How does a binder grip a surface where greasy side chains sit among polar and charged ones? The target, a bacterial cupin domain-containing protein, poses that problem across a patch of strands and loops. Burying its nonpolar groups is favorable, but polar groups covered along the way need new partners to replace water.

Target sequence: MQLIRASERIPSGAKPPSGGRFHGRASMRALHQTDAKSQVSFVHFEPGAHTMWHTHSGGQVLHIVEGNARVRTWGDKTHELAAGDTAIAPPGEKHWHGASLDAAMTQLAITSGETSWLEDV

The starting binder is a nanobody: DVQLVESGGGLVQAGGSLRVSCAASGRTISDYNMGWFRQAPGKEREFVAAIFKISGVTYYADSVKGRFTISRDSAKNTVYLQMNSLKPEDTAVYYCAAALGFLFYGDITPSDFDYWGQGTQVTVSS

The predicted pose of the binder on its target:
């Protein structure tokens, strides 16, 4: 059994994903992967940081652990979330997400299938 | 910090099998997501297979799925690529690589990897 305490969700010095995927500063910690192409991670966004537009072929569950988030589905308005809120992107839904403009955010992400990265926000 | 050296490449007939190895030194392979890439003449380096450090789960490019198997032996600090049912189109230089960062299913690229070996040539004759 591996335990990850709240103070260690994102290790010091964690590297961001390679370019073309995120705007601003973000850090990720992988928690688990399965043979069924599910990935579980913590993602930390500095204020104003966010993903590019993207899809997940199996959908994505985002649970806000700390801070304030922004999420947006293509063709819709930006929605704001607080710690404790959950966003669910269905398979193939084009969206982006990240921290609010003035506060950092940490999320738990459960991502299914394959990820396709698209254009800038 | 980790040094990677591939070996085991060579000439093999179509339909045959070959195992390439990647010996690591300086750091343990268990600290990294490990991958194999390949580069045919005049083409860009392309993803072949990965093994994830946390779970040991494997992930393959569609072109090799069912034919290739990535594995690791932590005691020998070595990663392997077992290649079965080889085709002439598998002819390439095969590179071992190590990544510190996150790898996204469906979008694993050379830029995700921090350390690279020098490569080993695999040639599949028709």
């Amino acid at each position: 059994m591996q335990l990850i305490r709240a103070s260690e969700r994102i290790p010091s010095g964690a590297k961001p994903p390679s370019g073309g995927r995120f705007h601003g500063r973000a850090s990720m910690r992988a928690l688990h992967q399965t043979d069924a192409k599910s990935q579980v991670s913590f993602v930390h966004f500095e204020p104003g940081a966010h993903t590019m537009w993207h899809t997940h072929s199996g959908g994505q569950v985002l649970h806000i652990v700390e801070g304030n988030a922004r999420v947006r589905t293509w063709g819709d308005k930006t929605h704001e979330l607080a710690a404790g809120d959950t966003a669910i992107a269905p398979p193939g839904e084009k969206h982006w997400h990240g921290a609010s403009l003035d506060a950092a955010m940490t999320q738990l992400a459960i991502t299914s299938g394959e990820t396709s990265w698209l254009e800038d926000v | 910090d980790v040094q990677l050296v591939e070996s085991g490449g060579g000439l093999v007939q179509a339909g045959g099998s070959l195992r390439v190895s990647c010996a690591a030194s300086g750091r343990t392979i268990s600290d990294y997501n490990m991958g194999w890439f390949r580069q045919a003449p005049g083409k860009e380096r392309e993803f072949v297979a990965a093994i994830f450090k946390i779970s040991g789960v494997t992930y393959y490019a569609d072109s090799v799925k069912g034919r290739f198997t990535i594995s690791r032996d932590s005691a020998k600090n070595t990663v392997y690529l077992q290649m079965n049912s080889l085709k002439p189109e598998d002819t390439a230089v095969y590179y071992c690589a190590a990544a510190l960062g996150f790898l996204f299913y469906g979008d694993i690229t050379p830029s995700d990897f921090d350390y690279w070996g020098q490569g080993t040539q695999v040639t599949v004759s028709s």

Residues are numbered sequentially along each chain, not by an antibody scheme. All structures and binding changes here come from a model's prediction of each variant's interface, not from measurement. Each mutant is built on the baseline, the best design so far, and compared with it. Swaps are always in the binder, and target residues are identified as such.

What does F102S/S111Y/D112I do to CDR3? F102 rests against target M28, A30 and Q39, and S111 grazes target S18. D112 hydrogen-bonds to that serine and forms a salt bridge with target R21.

Result: The modelled interface deteriorates sharply, and the binder has no reliable placement. Losing both an aromatic contact and a charge pair is a plausible cause, though the swaps cannot be judged separately.

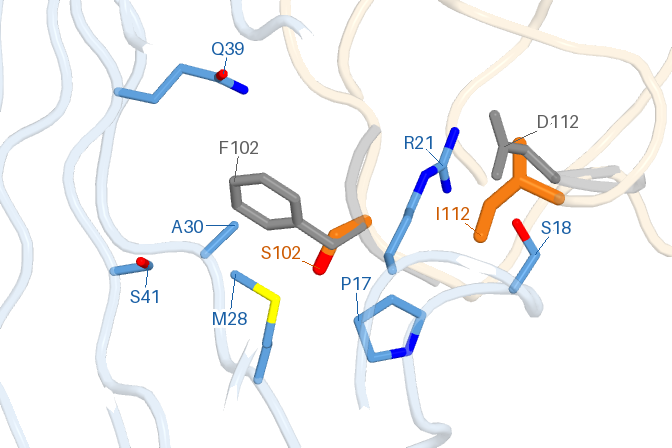
F102S and D112I on the baseline pose near target M28, Q39, S18 and R21, with old side chains gray, new ones orange and target residues blue. Throughout, dashed lines are the polar contacts of just the one model drawn; the discussion ignores those that don't recur across predictions.

How does S55D/Y105G fare? S55, in CDR2, hydrogen-bonds to target Q33. Y105, in CDR3, lies against target Q33, K37, Q39 and E114, and hydrogen-bonds to the target's T34 backbone. Its own backbone bonds to target Q39 and T115.

Result: This mutant comes out far behind in the prediction, with its docking uncertain. Glycine removes a broadly engaged ring and probably loosens the backbone, while aspartate adds a charge that may also be costly.

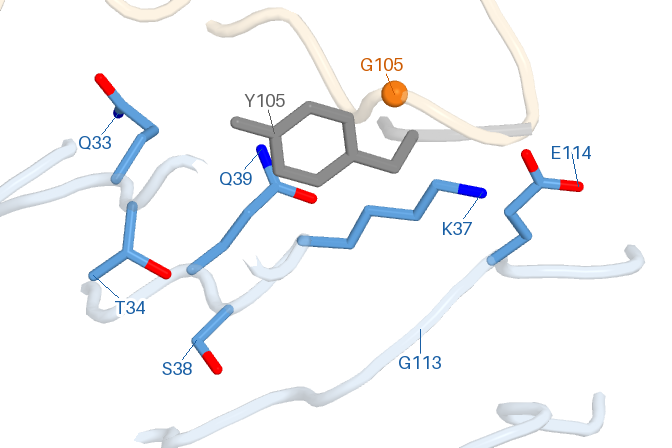
Y105G overlaid on the baseline pose, with target Q33, T34, K37, Q39 and E114.

What about S55G/V57L/G106S? S55 bonds to target Q33, neighboring V57 touches target T34 and D35, and G106 in CDR3 brushes target E114 and T115.

Result: Predicted affinity is much lower, and no dependable arrangement emerges. The serine's hydroxyl is gone, and the larger residues at 57 and 106 may crowd the target.

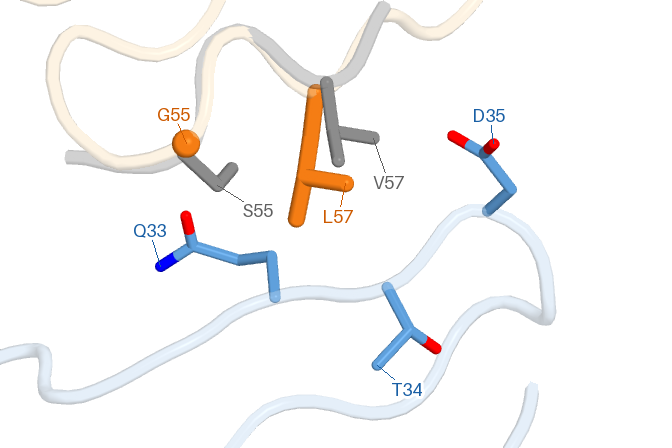
V57L and S55G on the baseline pose, beside target Q33, T34 and D35.

What follows from F104L/D107V in CDR3? F104 sits against target R21, M28 and W117. D107 pairs with the charge of target R21 and hydrogen-bonds to both that residue and W117.

Result: The mutant falls far behind, and the model cannot settle on a complex. Leucine lacks the flat ring that probably suits these neighbors, and valine cannot form a salt bridge.

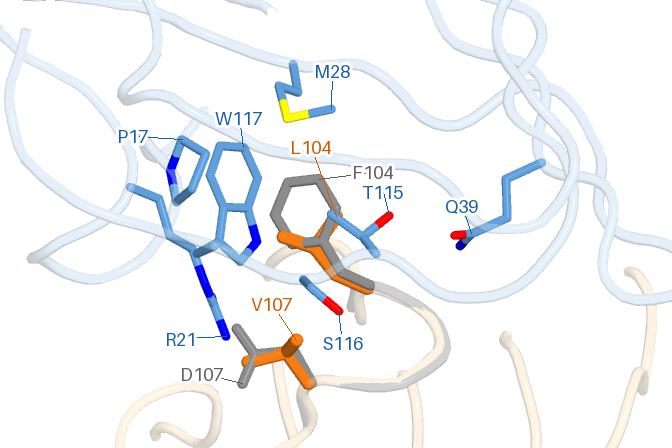
F104L and D107V on the baseline pose, among target R21, M28 and W117.

Where does I54K/T109Q/D114Q lead? I54 in CDR2 contacts target A30. In CDR3, T109 skims target R21, and D114 forms a salt bridge with target K15.

Result: The modelled interface deteriorates badly. Q109 leans on target R21, but K54 only grazes target Q2, Q114 has no steady partner, and S55 loses its bond to target Q33. The new arginine contact seemingly cannot offset the lost nonpolar contact and charge pair.

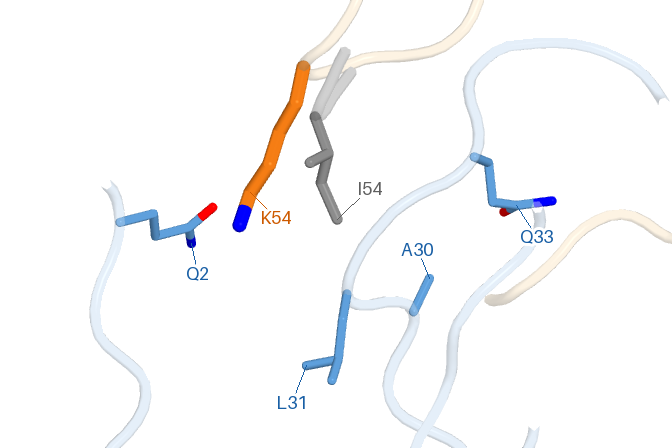
I54K with target Q2, A30, L31 and Q33.

How does the model treat F52S/G106R? The CDR2 ring of F52 lies on target Q33, while G106 makes slight contact with target E114 and T115.

Result: Predicted affinity drops steeply, leaving no trustworthy binding geometry. Serine may leave a gap over target Q33, and arginine may be too bulky for a spot that held glycine.

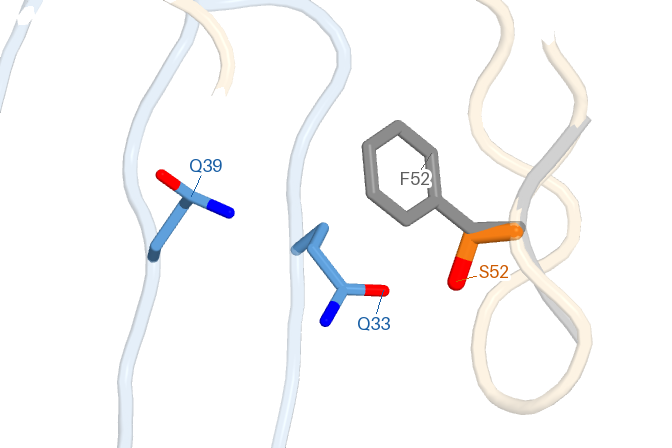
F52S overlaid on the baseline pose, near target Q33 and Q39.

What is the effect of L100T/Y105F/T109S in CDR3? L100 and T109 lightly touch target K15 and R21, respectively. Y105 spans target Q33, K37, Q39 and E114 and bonds to the target's T34 backbone.

Result: The modelled interface improves, and this mutant becomes the baseline. F105 loses the T34 bond and E114 contact but keeps its other contacts and backbone bonds, so the hydroxyl appears dispensable. T100 and S109 remain peripheral, while I54 gains target L31 and Y59 gains target K37. A small resettling may explain the gain, which belongs to the swaps jointly.

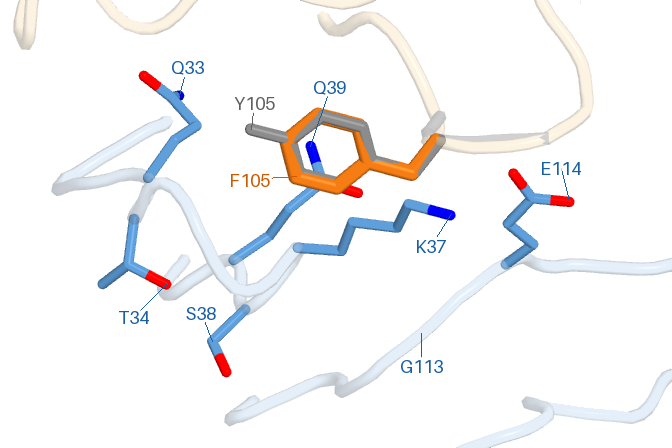
Y105F among target Q33, T34, K37, Q39 and E114.

What happens with I54F/F102Y? In the baseline, I54 touches target A30 and L31, and F102 covers target M28, A30, Q39 and S41.

Result: The pair comes out behind in the prediction. Y102 keeps those contacts and adds a hydrogen bond to target Q39, but F54 merely brushes target Q2. Lost packing at 54 may outweigh the new bond.

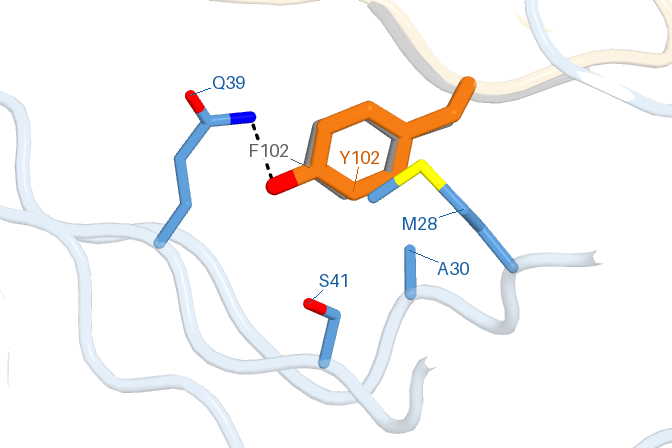
F102Y with target M28, A30, Q39 and S41.

And K53E/I54F/F102Y? The same residues at 54 and 102 are replaced, along with K53, a CDR2 residue with no steady target contact.

Result: Predicted affinity is lower than the baseline's. E53 forms a salt bridge with target K15, and F54 meets target Q2, L31 and H32, though not A30. Y102 bonds to target Q39 and, backbone to backbone, to target P16. These contacts look favorable and do not explain the decline.

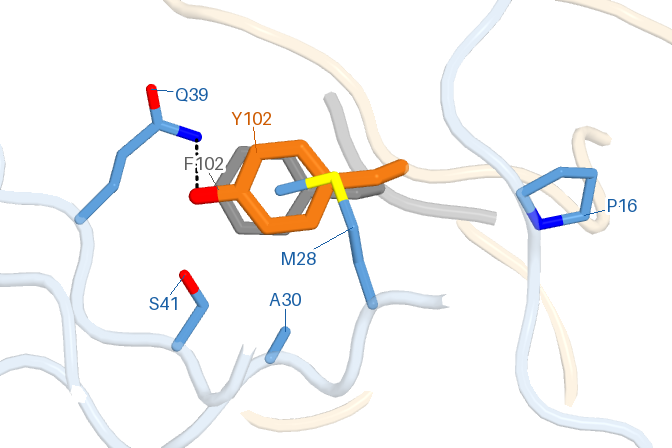
F102Y beside target P16, M28, A30, Q39 and S41.

What does K53E/I54F do on its own? It replaces the unengaged K53 and the I54 that contacts target A30 and L31, leaving F102 in place.

Result: The prediction puts it far behind, without a credible docking. It differs from the previous mutant only at 102, so tyrosine there appears to help in this setting, perhaps through its hydrogen bond.

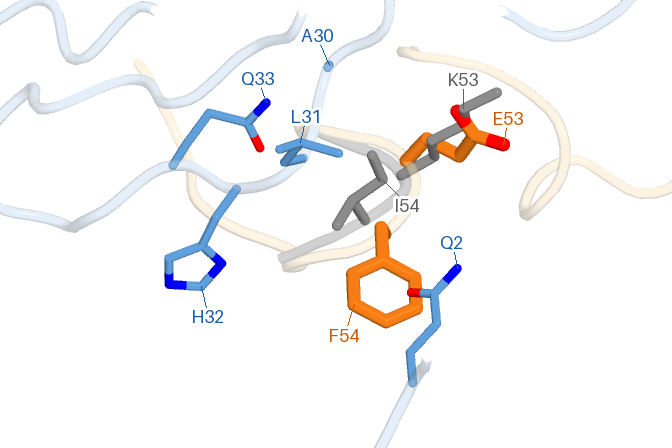
I54F and K53E on the baseline pose, near target Q2, A30, L31, H32 and Q33.

How does F52Y/F105M compare? F52 rests on target Q33. F105 lies against target Q33, K37 and Q39, with backbone bonds to target Q39 and T115.

Result: The modelled interface deteriorates greatly, and the binder's position is uncertain. Flexible methionine may fill the site less well than a ring, or the added hydroxyl at 52 may not fit.

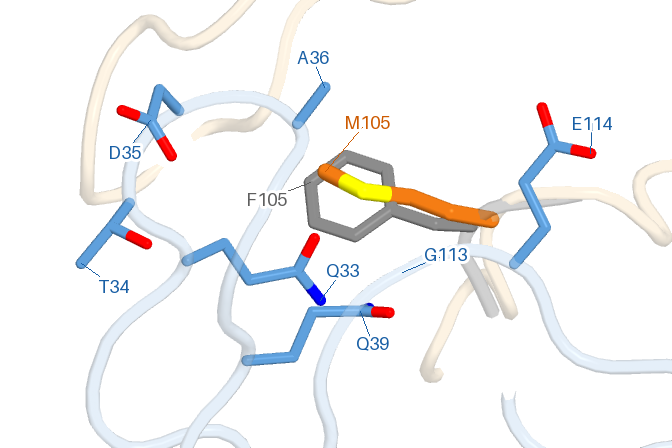
F105M with target Q33, T34, D35, Q39 and E114.

What comes of I54F/A99V/F102Y? A99 in CDR3 has no steady target contact. I54 touches target A30 and L31, and F102 touches target M28, A30, Q39 and S41.

Result: This combination comes out behind in the prediction. V99 stays out of contact, F54 only skims target Q2 and A30, and Y102 again bonds to target Q39. F105 loses both its packing and its backbone bond with that glutamine, suggesting that the loop has shifted.

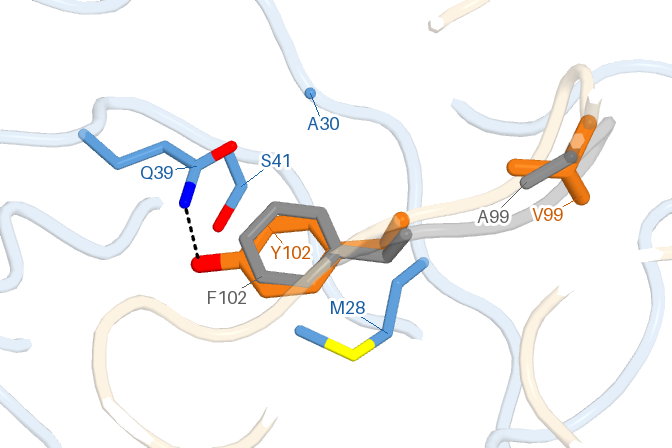
F102Y and A99V, with target M28, A30, Q39 and S41.

What about K53E/F102Y/S109T? K53 has no steady partner, F102 covers target M28, A30, Q39 and S41, and S109 grazes target R21.

Result: Predicted affinity is higher, making this the new baseline. Y102 keeps its packing and bonds to target Q39, and F105 gains contact with target E114. E53 finds no steady partner, and the restored T109 still only grazes target R21. The tyrosine's bond may help while I54 stays in place, but no swap is isolated here.

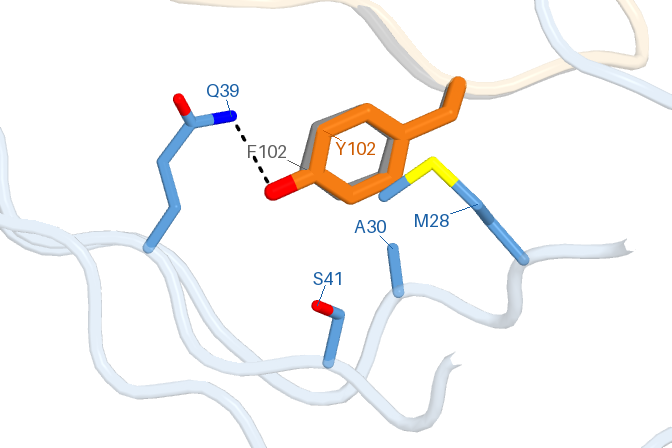
F102Y against target M28, A30, Q39 and S41.

How does Y102V/F105L/D107R play out? Y102 covers the patch around target M28 and bonds to target Q39. F105 contacts target Q33, K37, Q39 and E114, and D107 engages target R21 and W117.

Result: The mutant trails by a wide margin in the prediction, with no convincing complex. Both rings give way to smaller side chains, and R107 would probably repel the target arginine that aspartate attracted.

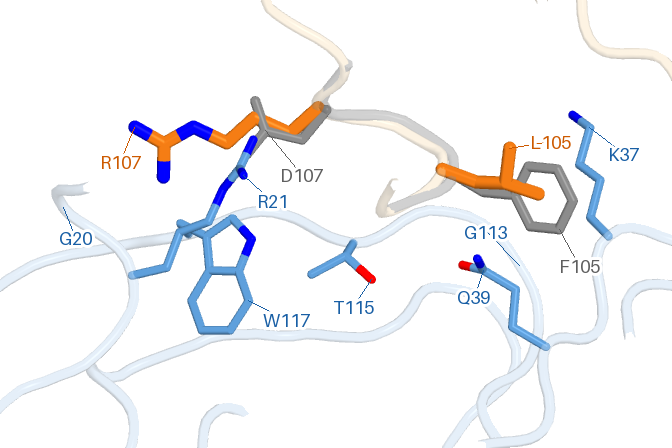
F105L and D107R on the baseline pose, near target R21, K37, Q39 and W117.

What does F104G/F105P/D114E bring? F104 contacts target R21, M28 and W117. F105 adds backbone bonds with target Q39 and T115 to its ring contacts, and D114 pairs with target K15.

Result: Predicted affinity is far lower, and the model finds no firm placement. Glutamate keeps the charge, so the likelier causes are the missing rings and proline's inability to donate a backbone hydrogen bond.

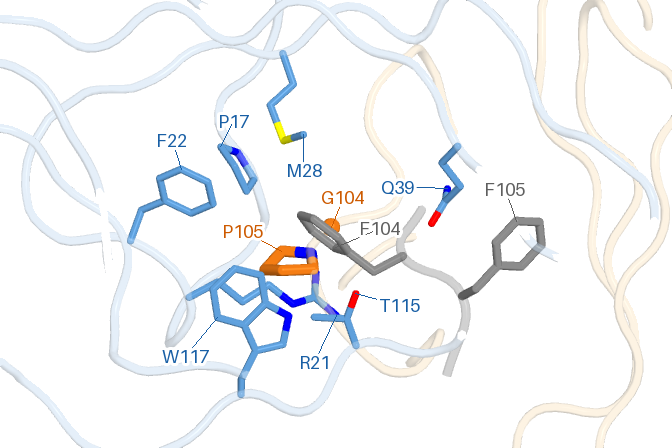
F105P and F104G on the baseline pose, among target R21, M28, Q39, T115 and W117.

What happens with N33D/I54F? The binder's N33, in CDR1, has no steady target contact, and I54 sits against target A30 and L31.

Result: The modelled interface improves, and both swaps are carried forward. F54 now spreads across target A30, L31, H32 and Q33. D33 lightly touches target K15, and E53 forms a salt bridge with that lysine. Y59 gains packing with target E114, while V57 leaves target Q33. Y102 gives up target Q39 but makes a backbone bond with target P16.

Every earlier mutant with F54 fell behind, so its value seems to depend on context. Extra negative charge near target K15 may help seat CDR2, though neither swap is tested alone.

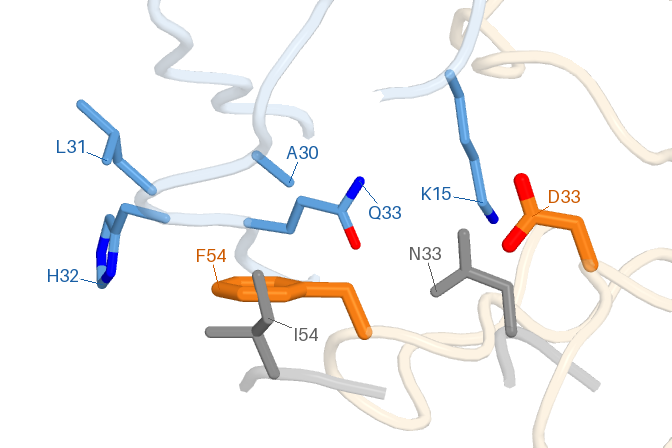
I54F and N33D, with target K15, A30, L31, H32 and Q33.

This mutant is the best design overall and comes out far ahead of the start, with a confidently predicted interface. It carries N33D/K53E/I54F/L100T/F102Y/Y105F.

Final sequence: DVQLVESGGGLVQAGGSLRVSCAASGRTISDYDMGWFRQAPGKEREFVAAIFEFSGVTYYADSVKGRFTISRDSAKNTVYLQMNSLKPEDTAVYYCAAATGYLFFGDITPSDFDYWGQGTQVTVSS

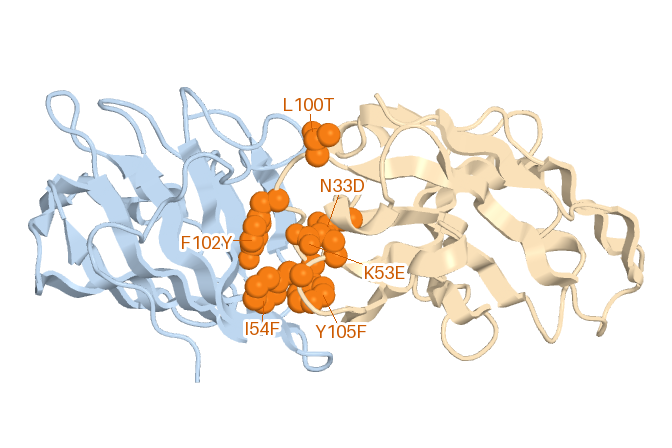
The final complex, with the target pale blue, the binder pale orange and side chains that differ from the start as orange spheres.

So what does this target want from a binder? The predictions favor an aromatic core in CDR3: Y102 over target M28, A30 and S41, F104 against target P17, F22, M28 and W117, and F105 against target K37 and Q39. The loop's backbone also bonds to target P16, S18, Q39 and T115. In CDR2, they favor F52 and the small hydroxyl of S55 at target Q33, with V57 and Y59 alongside. Position 54 suits a hydrophobic side chain, with phenylalanine coming out ahead only in the design that also has D33, E53, Y102 and T109.

Around that core, the predictions favor acidic residues: E53 and D33 near target K15, and D107 and D112 near target R21. They disfavor mutants that replace the core rings with small or aliphatic residues, strip those aspartates from 107 or 112, put lysine at 54 or enlarge G106. Because every mutant combines swaps, these preferences are firmer for the combinations than for any single position.